# Designing a minibinder against a Caudoviricetes DUF7448 domain-containing protein

Target sequence: MSEQGEYVYEQLIGKTFDKVYQNGDVIYFEQDGEVVYKLAHDQSCCEHVYIESVVGDLNDLTGQPLYIAEVVYQDASEEADSDGYVPDSATWSFFKFATIKGYVDVRFHGSSNGYYSETAELFEKGSWGFNYV

Starting binder: QDLEELSIAELEELSRRYHNEYWEELRESGGRRGRGPPSRAARRRFRELMETFDPREERMREIQDALRAKRAAAQ

The predicted pose of the binder on its target:
């Protein structure tokens, strides 16, 4: 696992954003009219990663400092039944964000043939992956 | 329970409780660490838990919708 995964979430604590919004399968965090974080998957090839659910109001993440920013990854692979078909690899990415205004939970599903990353991550402006998501 | 009868403060507390319970069950299912293959038994238990997540998220949306409506009415 990347050291950046835990560190970048700690960086969010105490920050205040102007806008937080979803466009497609990306959650954008803006400060001073600039996108400074993206919650996304950096597409490599043939994997399929998408936002399965957003619970809460993303606008509750604006105007007040974040005091929760957490991620949990879980294996989404299923055991094949006698007749079933399952992907080679699948992962849930769970994210929790909060300000005093409310909580937002974001859940991504990712599946692949086992060769490509299938997780969502938080990308900071200036990091290598930020410009490609 | 009838969400329309709850105050803003009561809805806020209900929302906090549901989010905390949701997240705690997620952590207890073995999802606190990064990626890695869990045991077959752990995968089965997590899959069973995930079957309850859609109804739980639906309830959390209902609470959030009620809270949003109540806050809007108070402006």
């Amino acid at each position: 696992m990347s050291e950046q995964g835990e560190y970048v979430y700690e960086q969010l604590i105490g920050k205040t954003f102007d806008k937080v919004y979803q466009n497609g399968d990306v959650i954008y965090f803006e400060q001073d009219g600039e996108v400074v974080y993206k919650l996304a998957h950096d597409q490599s090839c043939c994997e399929h990663v998408y936002i399965e659910s957003v619970v809460g109001d993303l606008n509750d993440l604006t105007g007040q400092p974040l005091y929760i920013a957490e991620v949990v990854y879980q294996d989404a692979s299923e055991e094949a039944d006698s007749d079933g078909y399952v992907p080679d690899s699948a992962t849930w990415s769970f994210f929790k964000f909060a300000t005093i205004k409310g909580y937002v939970d974001v859940r991504f599903h990712g599946s692949s043939n086992g060769y490509y990353s299938e997780t969502a991550e938080l990308f900071e402006k200036g990091s290598w992956g930020f410009n490609y998501v | 329970q009838d969400l329309e009868e709850l105050s803003i403060a009561e809805l806020e507390e209900l929302s906090r409780r549901y989010h905390n319970e949701y997240w705690e069950e997620l952590r207890e299912s073995g999802g606190r660490r990064g990626r890695g293959p869990p045991s077959r038994a752990a995968r089965r238990r997590f899959r069973e838990l995930m079957e309850t997540f859609d109804p739980r998220e639906e309830r959390m949306r209902e609470i959030q919708d009620a809270l949003r409506a109540k806050r809007a009415a108070a402006q």

All structures and binding effects here are model predictions, not experimental findings.

## The helices and the target's sheet

The first candidate was W23F, in binder helix 1: predicted binding improved over the starting sequence. The tryptophan had rested on target strand residues E70, V72, F94, F95 and K96. Phenylalanine kept these contacts and added V71, suggesting that a smaller ring fitted this partly hydrophobic patch better. This became the parent sequence, the best so far and the base for further changes.

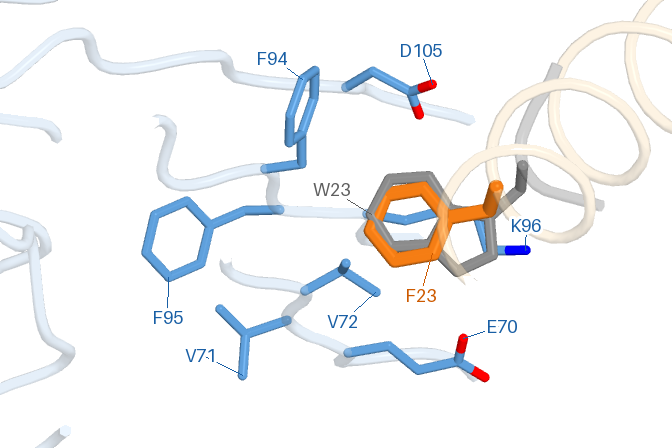
W23F near target V72, F94 and K96, with the old side chain gray, the new one orange and target residues blue. The close-ups each come from a single predicted structure, whose polar contacts are dashed; only those that persist from model to model count as bonds in the text.

Q64H, in helix 2, gave a predicted gain in affinity and was kept. Histidine still lay against target G56 but gave up glutamine's hydrogen bond to target D60, while binder H19 picked up target V104. These contacts did not clearly explain the gain.

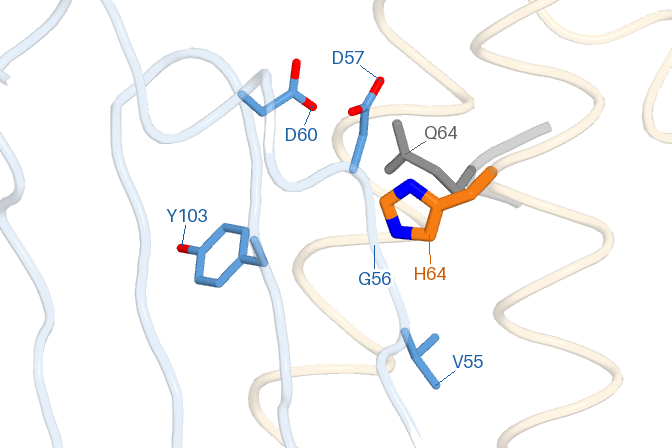
Q64H with target G56, D57 and D60.

With F23Q, the modelled complex was far less stable, and the change was dropped. Of the ring's target partners, glutamine retained only K96. A polar amide was probably a poor cover for target V72 and F94, and new hydrogen bonds from the binder's loop backbone did not compensate.

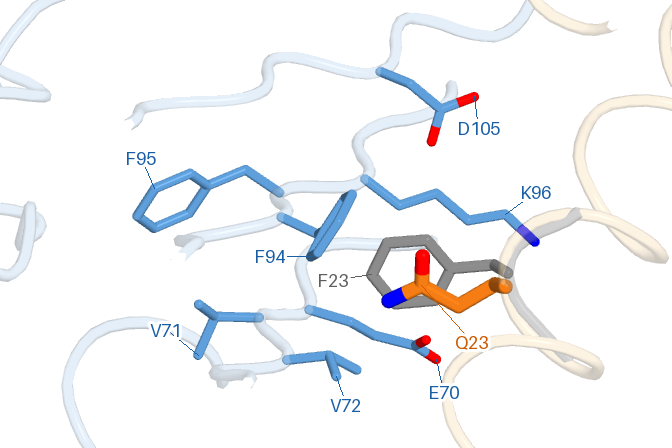
F23Q with target V72, F94, F95 and K96.

R16Y, R43L and F53Y together: predicted binding deteriorated sharply versus the parent sequence, which stayed in place. The original residues had met target Y103, D75 (lightly) and F94, respectively. The candidate could not be placed reliably on the target, and no single change could be blamed.

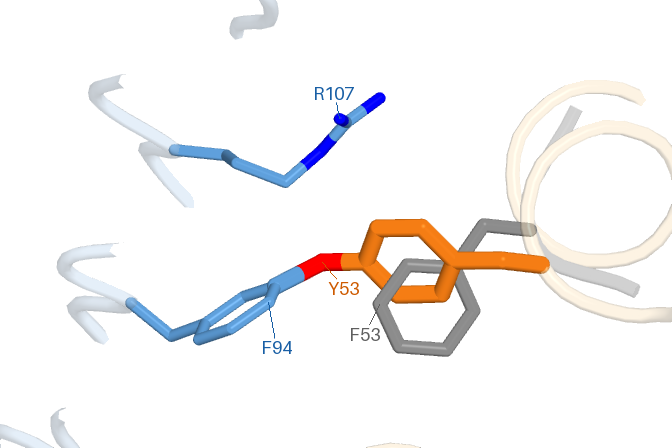
F53Y with target F94 and R107.

F23L produced a large predicted loss in affinity and was discarded. Where phenylalanine had spanned the patch around target V72 and F94, leucine left the model without a trustworthy binding arrangement. Hydrophobicity alone was apparently insufficient, and a flat aromatic face probably mattered.

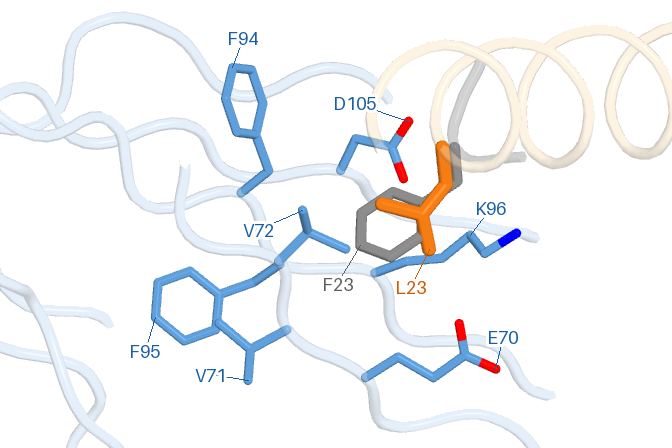
F23L with target V72, F94, F95 and K96.

Once the binder acquired R71Y, late in helix 2, the complex was expected to be much less stable. Arginine had formed a salt bridge with target D60 and a hydrogen bond to the target K101 backbone, whereas neutral tyrosine made no lasting contact. Binder R68 took up D60, but the long cationic side chain at 71 seemed hard to replace and was retained.

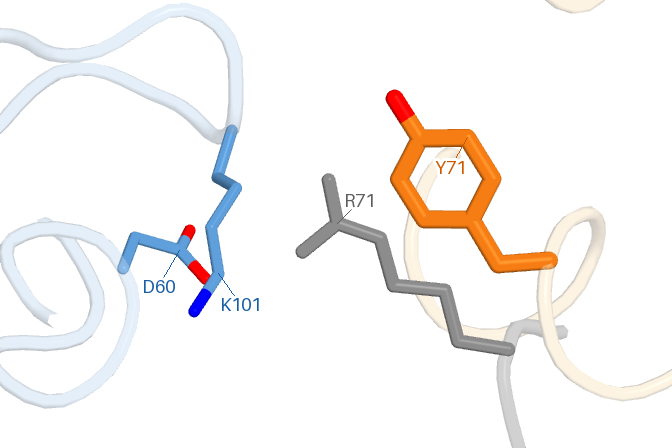
R71Y with target D60 and K101.

## The connecting loop and neighboring helix faces

R33P, P38Q and F53L together: predicted binding improved, and all three entered the parent sequence. Neither loop position had been in steady contact. Now P33 grazed target V71 and Y73, and Q38 hydrogen-bonded to target Q74. In helix 2, leucine lay against target R107, where phenylalanine had met F94. Better loop anchoring may have helped, though the credit could not be divided.

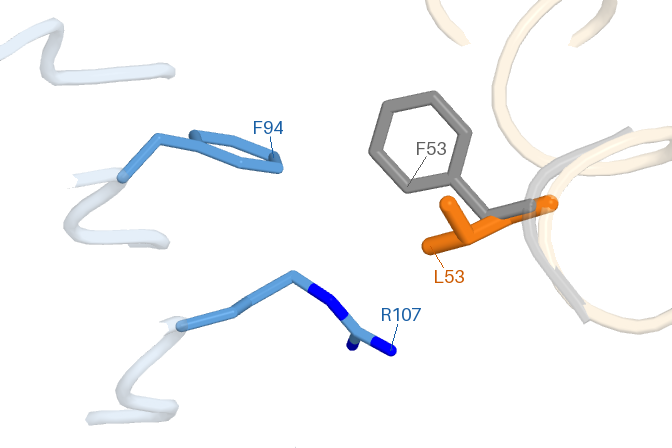
F53L with target F94 and R107.

The candidate carrying L26I, F46W and E57I showed a predicted loss in affinity and was set aside. I26 added target V72, and W46 added target D75 to the ring's contacts with Q74, W92 and F94. I57 stayed on target V55 but could not reproduce glutamate's hydrogen bond to S53 or salt bridge with R107. The extra packing may not have repaid those polar losses.

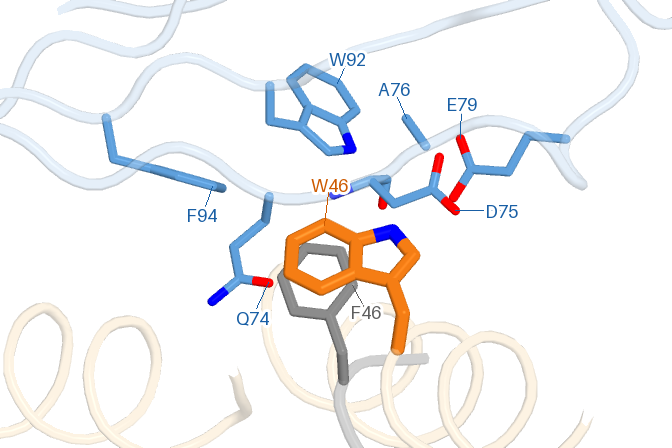
F46W with target Q74, D75, W92 and F94.

With F23M, R61A and R68I, the computed complex was far less stable, so none was kept. The changes removed the ring at 23, R61's hydrogen bonds to target S53 and the V54 backbone, and R68's salt bridge with target D57. No reliable docking emerged. Losing the ring might have been enough, but the arginine changes clouded that reading.

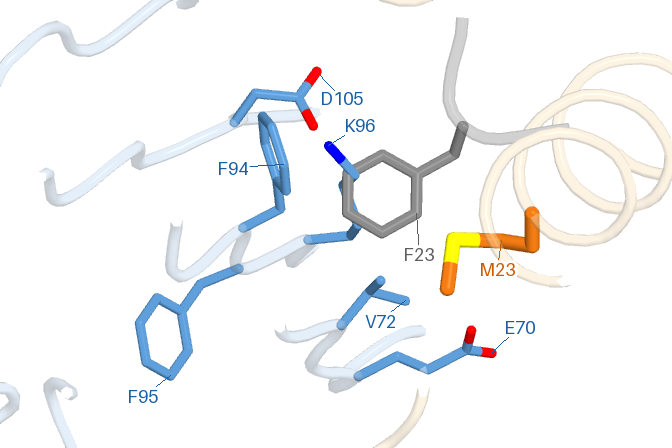
F23M with target V72, F94, F95 and K96.

H19V, R35S and R71D together: predicted binding fell steeply, and the parent sequence stood. Histidine in helix 1 had contacted target V55, Y103 and V104 and hydrogen-bonded to D105. The binder now sat differently, with V19 on target I68 and K96, S35 brushing target D75 instead of M1 and T119, and D71 on target I100. Losing the histidine and putting a negative charge near target D60 could both have disfavored the original arrangement.

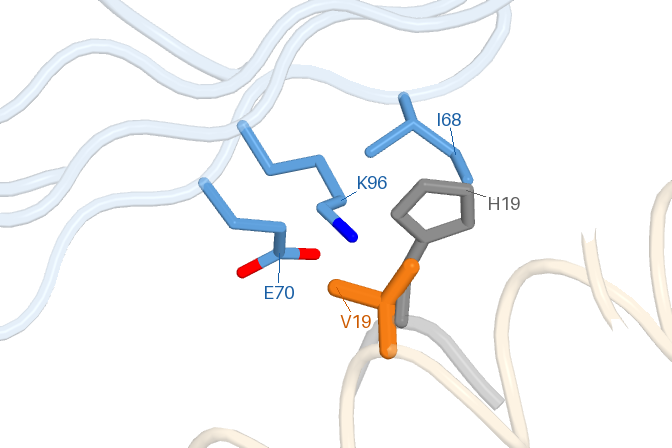
H19V with target I68, E70 and K96, the old binder laid onto the new pose.

Combining F23Q, R32M and F46Y brought a large predicted drop in affinity, and the candidate was rejected. The binder shifted, with both former phenylalanine positions leaving target F94. Q23 hydrogen-bonded to target D88 and the S112 backbone, M32 moved from target Y73 to V86, N113 and Y115, and Y46 skimmed target Y85 and Y115. F23Q had already fared badly alone, so this said little about the other two.

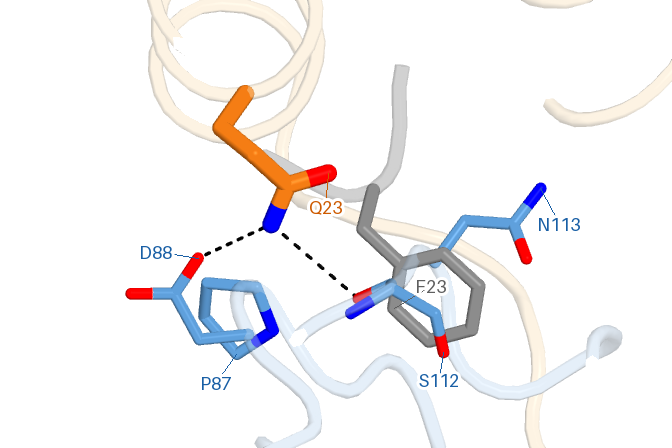
F23Q with target P87, D88, S112 and N113, the old binder laid onto the new pose.

Given R35P, the complex was predicted to be more stable, and the change was adopted. Arginine had only brushed target M1 and T119, but proline settled against both and against Y73. The binder's G31 and Q38 backbones also gained hydrogen bonds to target Q74 and D75, respectively. Proline restricts backbone motion, so it may have held the loop in a useful shape.

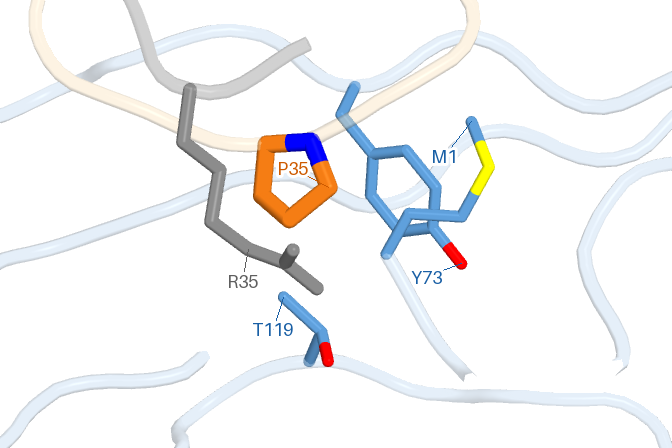
R35P with target M1, Y73 and T119.

## The polar rim and helix edges

N20D, G34V and M50L together: predicted binding improved, giving a new parent sequence. In helix 1, aspartate traded asparagine's hydrogen bonds to target K96 and Y103 for a salt bridge with K96. V34 touched target Y73 only lightly, much as glycine had, and L50 took methionine's place on target W92. The charge pair was a plausible contributor, but it was never tested alone.

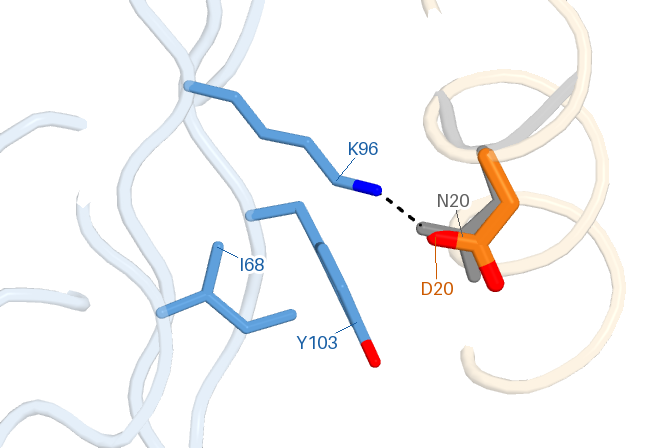
N20D with target I68, K96 and Y103.

Y22F, E57Q and R68Q came with a predicted loss in affinity and were not carried forward. F22 stayed on target F94, and Q68 hydrogen-bonded to target D57, which arginine had by then only grazed. Q57 kept target S53 and V55 but lost the salt bridge with R107, as did binder D54. Along with the E57I candidate, this hinted that position 57 needed its charge, although both included other changes.

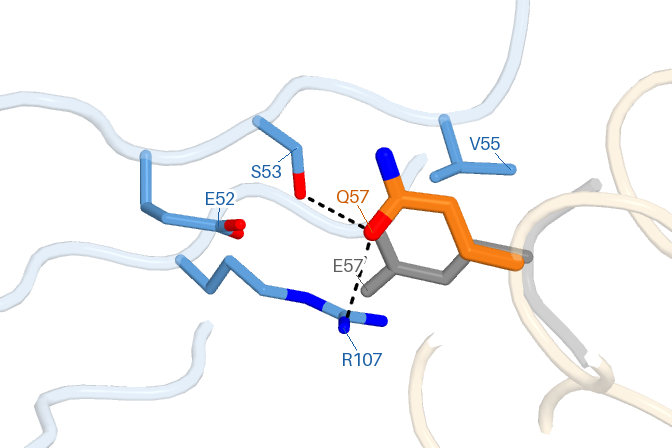
E57Q with target E52, S53, V55 and R107.

With R16K in helix 1, the modelled complex was about as stable as before, and arginine stayed. Both side chains leaned on target Y103, so either long, basic residue seemed adequate.

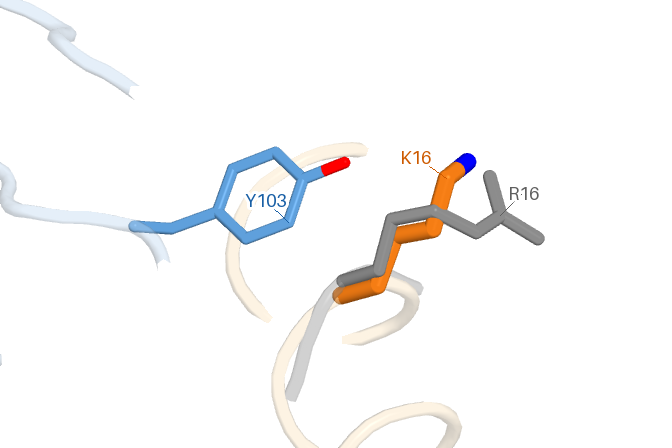
R16K with target Y103.

A42L, in helix 2: predicted binding held roughly steady, and the parent sequence was unchanged. Alanine had been marginally in touch with target Q74, and leucine found no consistent partner. Hydrogen bonds to Q74 shifted among other binder residues, with no evident benefit from the added bulk.

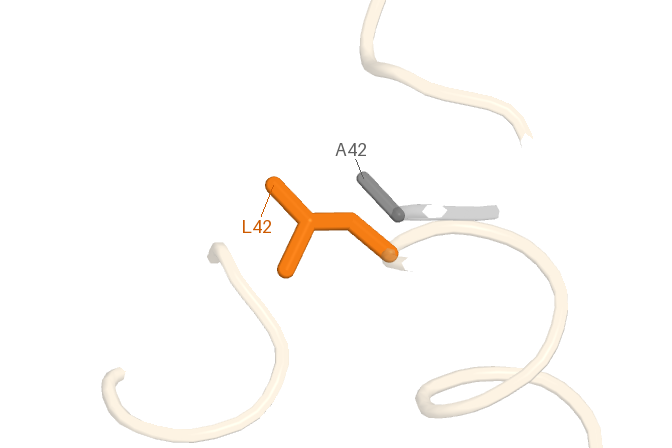
A42L, with no target residue near enough to be drawn.

## What this target wants

The best design overall carried N20D, W23F, R33P, G34V, R35P, P38Q, M50L, F53L and Q64H. Its predicted binding was far better than the starting binder's, with a confidently modelled interface.

Final binder: QDLEELSIAELEELSRRYHDEYFEELRESGGRPVPGPQSRAARRRFRELLETLDPREERMREIHDALRAKRAAAQ

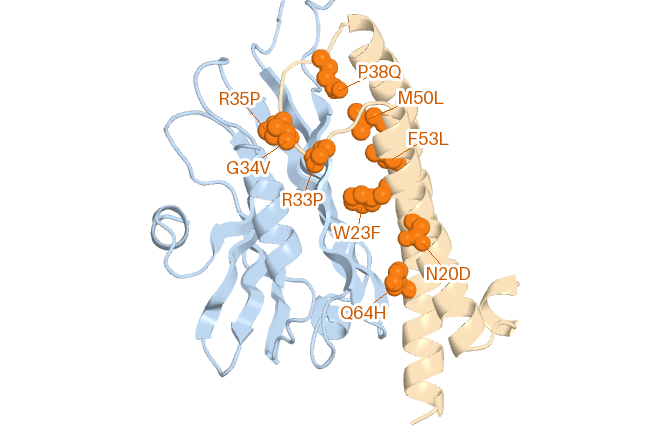
The final complex, with the target pale blue, the binder pale orange and side chains that differ from the start shown as orange spheres.

The predictions favored an aromatic residue at binder position 23, phenylalanine over tryptophan, covering target V72, F94, F95 and K96. Binder Y22, L26, F46, L50 and L53 extended that hydrophobic surface across target F94 and W92, while H19 hydrogen-bonded to target D105. In the loop, the models preferred proline at 35 against target Y73 and T119, with Q38 bonding to target Q74 and D75.

Around this core, they favored complementary charges. The clearest case was binder R71 with target D60. Support for binder D20 with target K96 and binder E57 with target R107 came only from combined changes.

The changes to avoid, by these predictions, were a non-aromatic residue at 23, loss of the arginine at 71 and, more tentatively, neutralizing 57 or replacing H19. Lysine at 16 and extra bulk at 42 made little difference.